# Interface substitutions in a minibinder against an ankyrin repeat protein

The target is an ankyrin repeat protein from Pycnococcus provasolii, or possibly one domain of it: MPSPRDAAAARRTNKPSFFEVVDAARADDLPAFRQLLHEYFPDIDDDKTLMRACVEEDRGAGCALHFACDTAARRVVGYILDHAPQSAFNQKARRGGETPLHRVARMCHVGRKCGDDDDEDVVTTKYPYLSLYQELLRRGADPDTLDDQKRRPVDVVVNKGFGWSMGDVRRRVEQLQEEGKVVKK

The starting design is a 67-residue minibinder: MKLNPSKEEIEKILKKVRKQVKKESKGEKLSDEEEELLMYTVLLRIVGDPEKTAELFKLLKEYEKEQ

Folding the sequences together gives this model.
Amino acid sequence: MPSPRDAAAARRTNKPSFFEVVDAARADDLPAFRQLLHEYFPDIDDDKTLMRACVEEDRGAGCALHFACDTAARRVVGYILDHAPQSAFNQKARRGGETPLHRVARMCHVGRKCGDDDDEDVVTTKYPYLSLYQELLRRGADPDTLDDQKRRPVDVVVNKGFGWSMGDVRRRVEQLQEEGKVVKK
Amino acid sequence: MKLNPSKEEIEKILKKVRKQVKKESKGEKLSDEEEELLMYTVLLRIVGDPEKTAELFKLLKEYEKEQ
């Protein structure tokens, strides 16, 4: 239960907290995310300038794009990347130097519950982080960017087998990267 | 998979999270906001599941308020 002070600080008549913006991003609530961003940066009225300010707002652990990647918030990620400068695709979190690809890579082992969608053999429906990783590559994110510990995104993958034996997560990430290089030409 | 961690398990996880936050901040003083965001990110890396992380983070914050 949030404290009365937290609720008061987040009122709509005043600038929302950065936590509220991040919470909307992590929830993949695009309407709320857009509204909160406009309230957070009330003097900015065009989407391109707003998105530049958005990706530069980093309290250390990352900007809203990094947090949206943490939860595979596909709508929010897409919106940010549609309007942000190209450099945002490789934006490094202030602490640790992780890019959006690093954040997604750490989560690529996370799958959805198998039951409702099992008669589809599409990686994107079962492994939303692999799908997001592929989308970031398609948009031009650089899989060779090093974080502050000199690790590429693929180097931070938690390598596990898939539940139904597609191989392992790292190998699949490597395949996506190779596919992106071929298509890029 | 719902979380029902004991008080001892919460303390162990919180200690691990706080230690890692201190490493990543390189000993710098963090604002409360920066610290909370970094704690969530560290917890997510340890847990590896966004839903479990959100639930566990609430429990960690509740535990700290009681101390």

The target site combines hydrophobic side chains, including F18, F19, V22, F67 and M107, with the arginines R26, R59, R95, R103 and R106. The binder meets it mainly through helix 2. All structures and binding effects described here are computed, and none has been measured. Each mutant is made from and compared with the current lead, initially the starting design. Residues belong to the binder unless marked as the target's.

## The loop and the face of helix 2

The loop substitution E28→K is predicted to be very harmful. E28 forms a salt bridge with target R95, and the mutant cannot be placed reliably. Putting a positive charge opposite the arginine plausibly turns attraction into repulsion.

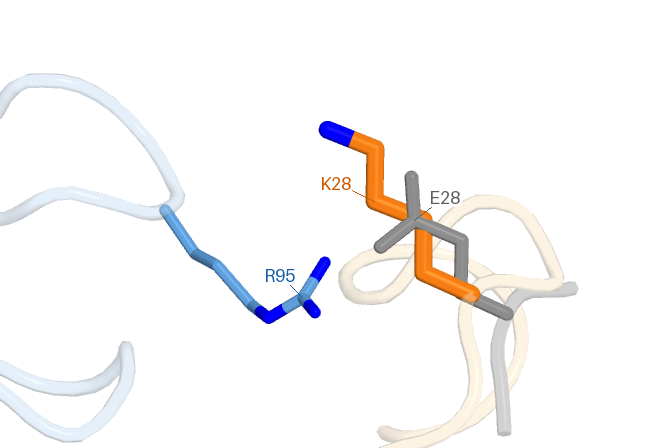
E28→K is overlaid on the lead's pose near target R95, with the old side chain gray, the new one orange and target residues blue. Dashes in these pictures mark polar contacts in a single prediction; the text goes by what most predictions agree on, which may be fewer bonds.

With E33→I, L37→V, L38→W and Y40→S together, computed binding goes down sharply. In the lead, E33 hydrogen-bonds to the backbone of target F18 and pairs with target R59, while L37 rests against target F18, F19, V22, R59 and F67. Disturbing these contacts could be costly, but no dependable pose emerges to show which substitution matters.

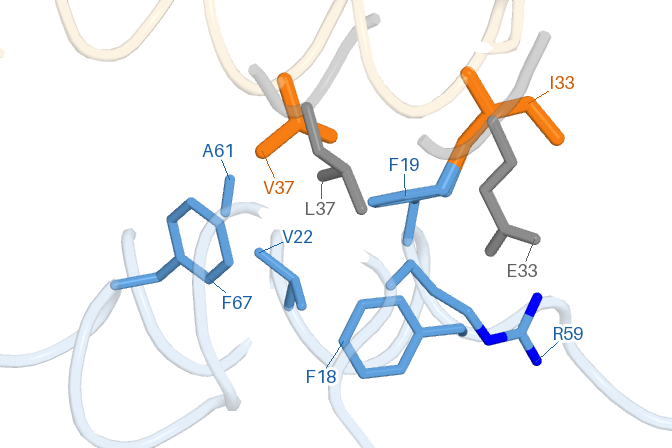
L37→V and E33→I are shown with target F18, F19, V22, R59 and F67.

E34→Q, in helix 2, is predicted to impair binding. Glutamine still lies against target R59 but loses the salt bridge to target R95. Since the two side chains are similar in size, the missing charge is the likely cause.

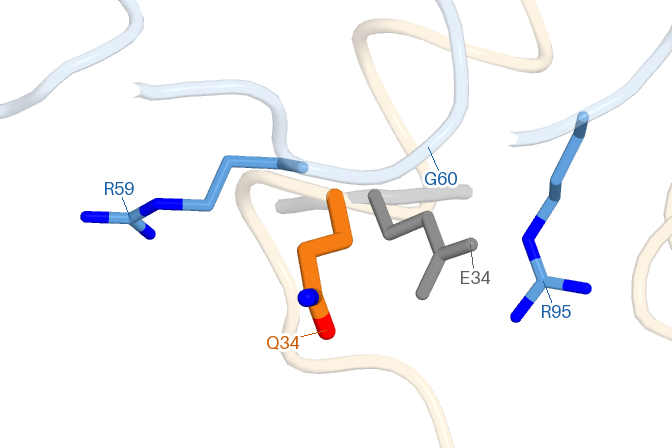
E34→Q is shown with target R59, G60 and R95.

Combining S25→E, L44→Y and G48→V has a strongly negative predicted effect. S25 in helix 1 and G48 in a loop only graze the target, whereas L44 sits against target D70 and M107. Tyrosine may be too bulky there, although the mutant's placement is too uncertain to tell.

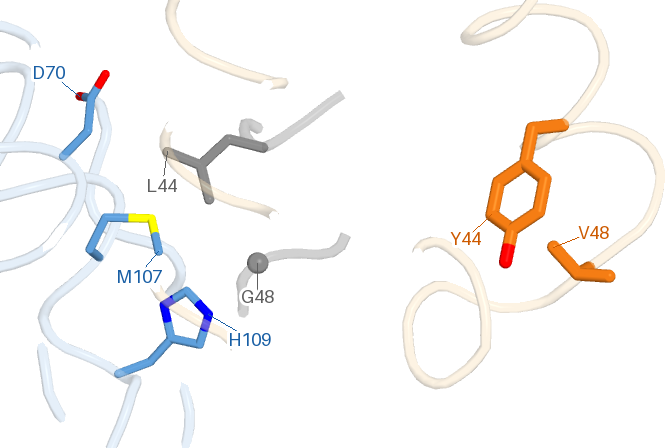
L44→Y and G48→V are overlaid on the lead's pose near target D70, M107 and H109.

The mutant carrying E33→N, Y40→W and L44→D is predicted to impair binding severely, and it has no convincing bound arrangement. Asparagine lacks the charge that pairs with target R59, and aspartate would bring a negative charge near target D70. Either could contribute, as could the larger ring beside target R26.

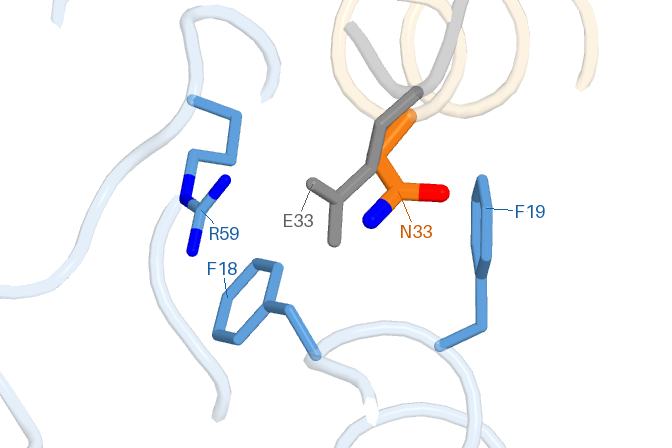
E33→N is overlaid on the lead's pose near target F18, F19 and R59.

Y40→L alone is predicted to improve binding, and this mutant becomes the current lead. The tyrosine leans on target R26, while leucine keeps that contact and adds target F19. A compact hydrophobic side chain apparently fits better against the phenylalanine.

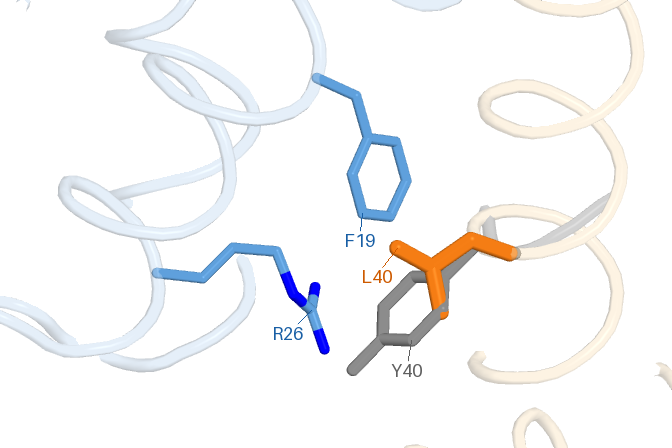
Y40→L is shown with target F19 and R26.

## The acidic residues and their neighbours

E28→D, L30→V, E33→D and E34→W are together predicted to be very harmful. The lead's three glutamates pair with target R95, R59 and R94, respectively. Shortening two and replacing the third with a bulky ring may undo these salt bridges, though no trustworthy structure confirms this.

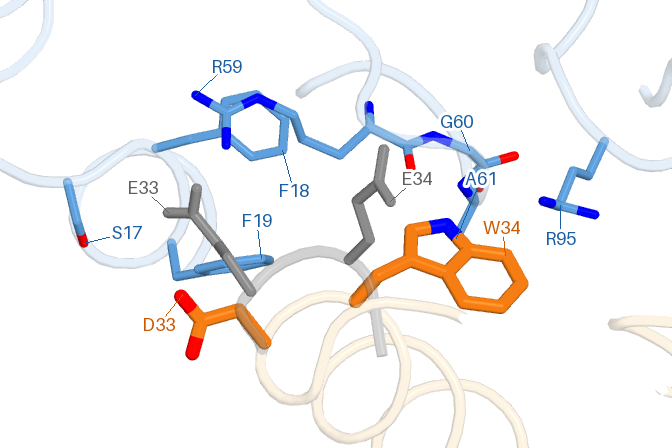
E34→W and E33→D are shown with target F18, F19, R59 and R95.

For E33→Y, E36→D and L38→A, computed binding goes down steeply, leaving the pose unresolved. In the current lead, E33 hydrogen-bonds to the backbone of both target F18 and F19, and E36 rests on target F19. Tyrosine is unlikely to reproduce the carboxylate's interactions, but its effect is not isolated.

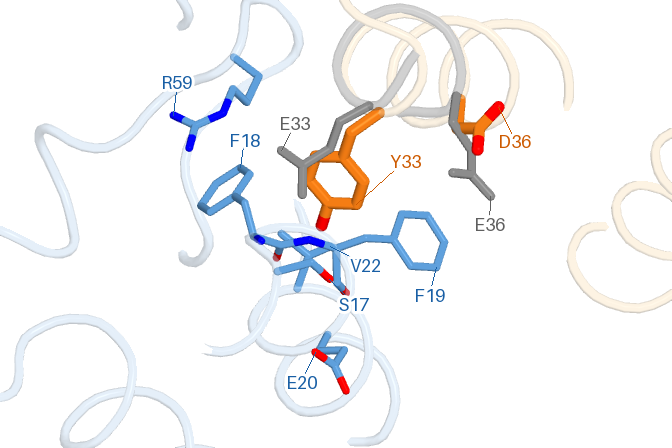
E33→Y and E36→D are overlaid on the lead's pose near target F18, F19 and R59.

The combination of E36→K, L38→E and R45→Q is predicted to be helpful, and all three are carried forward. Where L38 made only marginal contact, E38 hydrogen-bonds to the backbone of target A61 and forms a salt bridge with target R95. Q45 gives up a salt bridge to target E98 but removes a positive charge near target R103 and R106. K36 stays against target F19, which E33 now also lies against, and T41 meets target F67. The new polar contacts of E38 are an attractive explanation, although the gain belongs to the set.

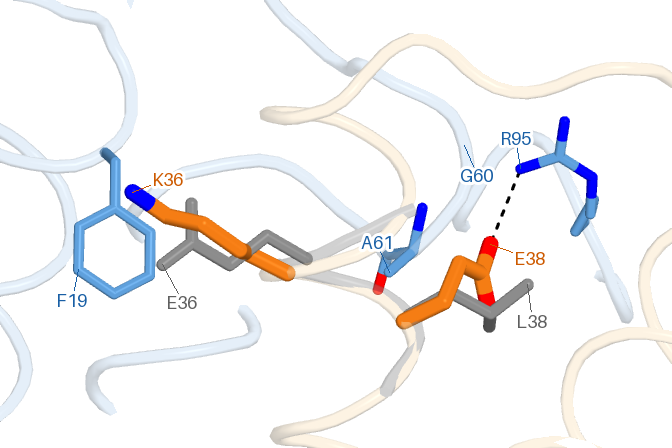
L38→E and E36→K are shown with target F19, G60, A61 and R95.

With E28→K, T41→E, L44→I and P50→V, the predicted effect is negative. K28 loses the salt bridge to target R95, and E38 loses its backbone hydrogen bond. E41 trades contact with target F67 for a salt bridge to target R103, but lies near the acidic target D70 and E98. I44 and V50 keep their predecessors' partners, so the charge changes seem the likelier cause.

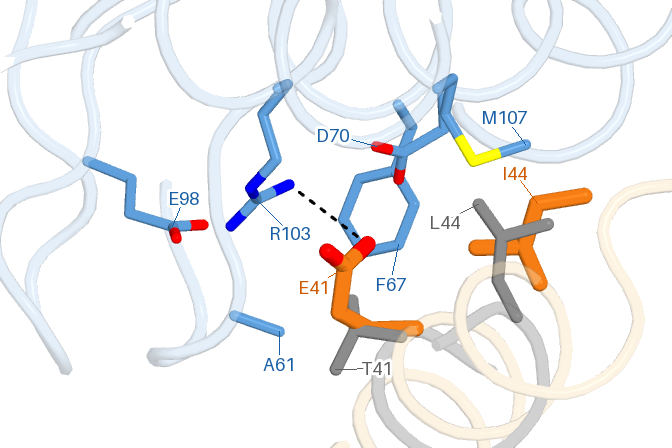
T41→E and L44→I are shown with target F67, D70, E98, R103 and M107.

Introducing E28→R, E34→D, E38→Y and L40→A is predicted to impair binding greatly. No reliable complex results, but the substitutions remove both acidic partners of target R95 and shrink the side chain covering target F19 and R26. Charge pairing and packing probably both suffer.

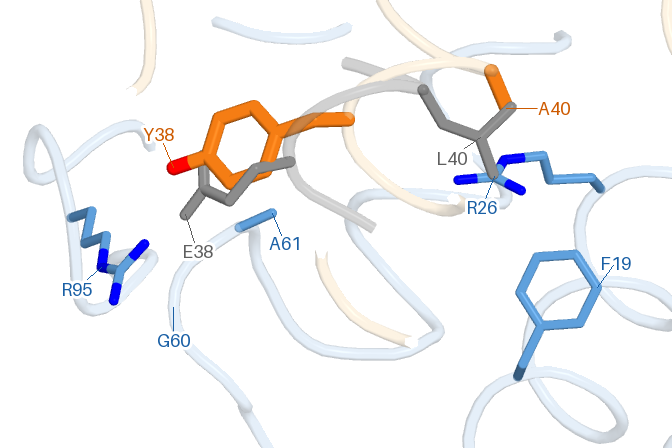
E38→Y and L40→A are shown with target F19, R26, A61 and R95.

## Around target F18, F19 and R59

E24→D, E33→S, D49→L and P50→I have a large negative predicted effect, with no well-defined binding mode. E24 and D49 are peripheral in the lead, and P50 in helix 3 touches target T71. Serine is probably too short to span the target backbone and target R59 as E33 does, although the other substitutions may contribute.

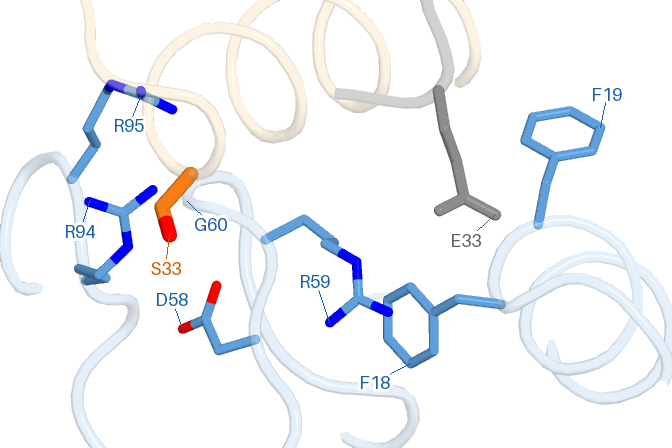
E33→S is overlaid on the lead's pose near target F18, F19 and R59.

On its own, E33→D is predicted to be harmful. Aspartate keeps the charge but is one methylene shorter, and it merely brushes target S17, F18 and F19. The backbone hydrogen bonds and salt bridge disappear, and L37 loses contact with target R59. In this lead, reach appears to matter.

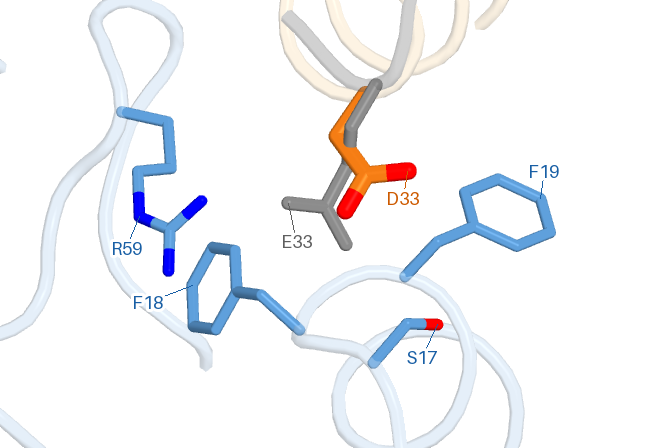
E33→D is shown with target S17, F18, F19 and R59.

When E28→P, E33→L, E38→Q and L44→G are combined, computed binding goes down. L33 and Q38 still touch target R59 and A61, respectively, but lack the glutamates' hydrogen bonds and salt bridges, and G44 hardly reaches target M107. New contacts, including a hydrogen bond from the P28 backbone to target R95, apparently fail to compensate.

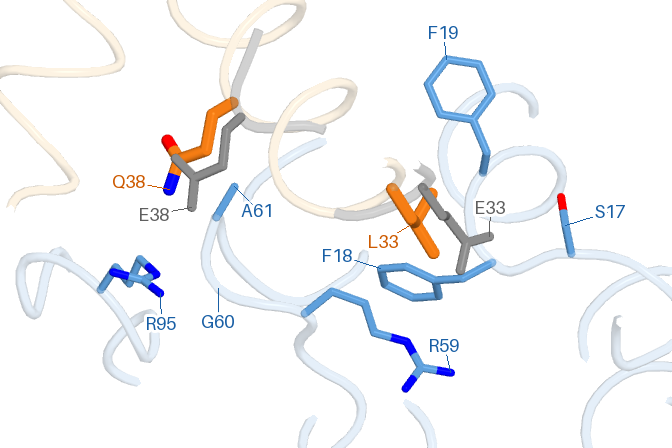
E33→L and E38→Q are shown with target F18, F19, R59, A61 and R95.

## The flanking helices and the centre of the site

R18→K, S25→T, Q45→R and A54→D are together predicted to improve binding, giving a new current lead. D54 in helix 3 forms a salt bridge with target R26, where alanine had no stable contact. In helix 1, K18 makes no lasting contact, and T25 lies against target R95 as serine did. R45 rests on target R106 despite their like charges. The added salt bridge is a plausible source of the gain, but it is not tested alone.

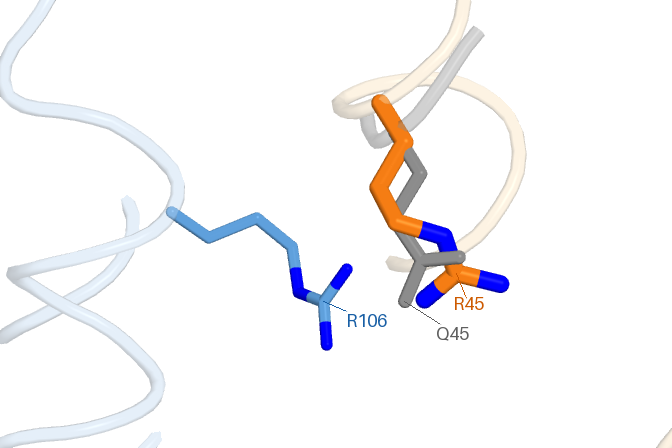
Q45→R is shown with target R106.

The set E33→D, E34→K, L37→E and L44→I is predicted to be harmless, but brings no clear gain and is not kept. D33 hydrogen-bonds to target S17, while E37 takes over the salt bridge to target R59 and still touches target F19 and F67. K34 remains against target R59, and I44 against target M107. The rearranged polar contacts may offset the lost packing.

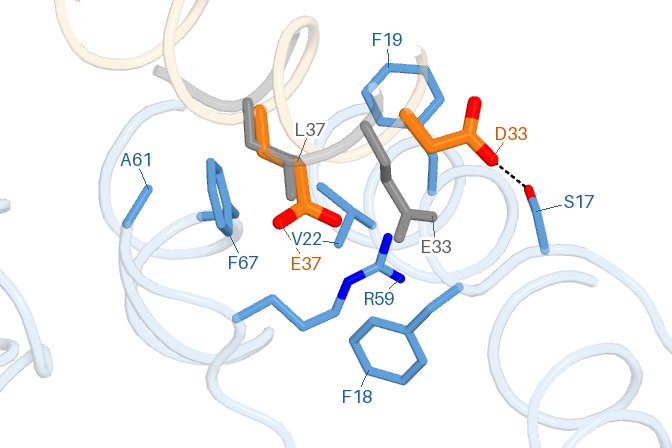
L37→E and E33→D are shown with target S17, F18, F19, R59 and F67.

E33→D alone, now made in the newer lead, leaves computed binding about the same, so E33 stays. The glutamate's backbone hydrogen bonds and salt bridge are again lost, as is some packing by L37 and T41. This time, however, D33 hydrogen-bonds to target S17 and rests on target F19, which may explain why the cost depends on the surrounding sequence.

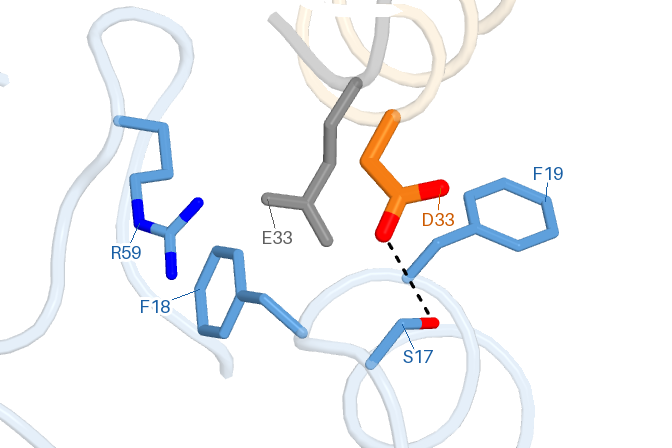
E33→D is shown with target S17, F18, F19 and R59.

L30→A, R45→M and D54→P are jointly predicted to be very harmful. M45 keeps contact with target R106, and P50 gains target V110 and Y129, but the salt bridges from D54 to target R26 and from E28 to target R95 vanish. T41 also leaves target F67. These losses probably contribute, and proline may additionally distort helix 3.

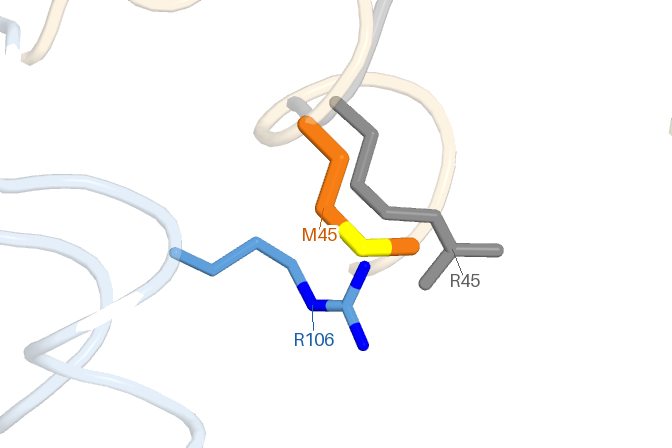
R45→M is shown with target R106.

## What the target favors

The best design carries R18→K, S25→T, E36→K, L38→E, Y40→L and A54→D, and its predicted binding is far better than that of the starting design: MKLNPSKEEIEKILKKVKKQVKKETKGEKLSDEEEKLEMLTVLLRIVGDPEKTDELFKLLKEYEKEQ

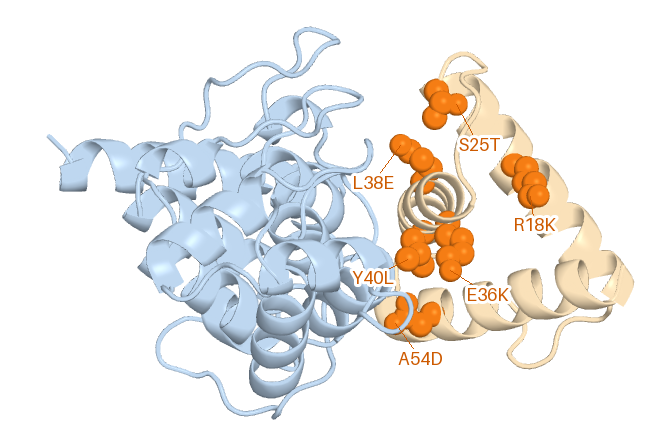
The final complex is shown with the target pale blue, the binder pale orange and the side chains that differ from the start as orange spheres.

The predictions favor a largely hydrophobic face on helix 2, bordered by acidic side chains that reach the target's arginines. L37 covers the patch around target F18, F19 and F67, leucine is preferred to tyrosine at position 40, T41 meets target F67, and L44 meets target M107. Around them, E28 and E38 pair with target R95, E33 with target R59, and D54 with target R26. E33 and E38 also hydrogen-bond to the target backbone, although support for E38 and D54 comes only from combined substitutions.

There is some latitude, since the best design tolerates aspartate at position 33, alone or with K34, E37 and I44, even though the starting design prefers E34 to glutamine. Both glutamine and arginine at position 45 occur in improved mutants. The predictions argue against a positive charge at position 28 and, with less certainty because other substitutions accompany them, against uncharged residues at 33, very small ones at 40, tyrosine, aspartate or glycine at 44, and proline at 54.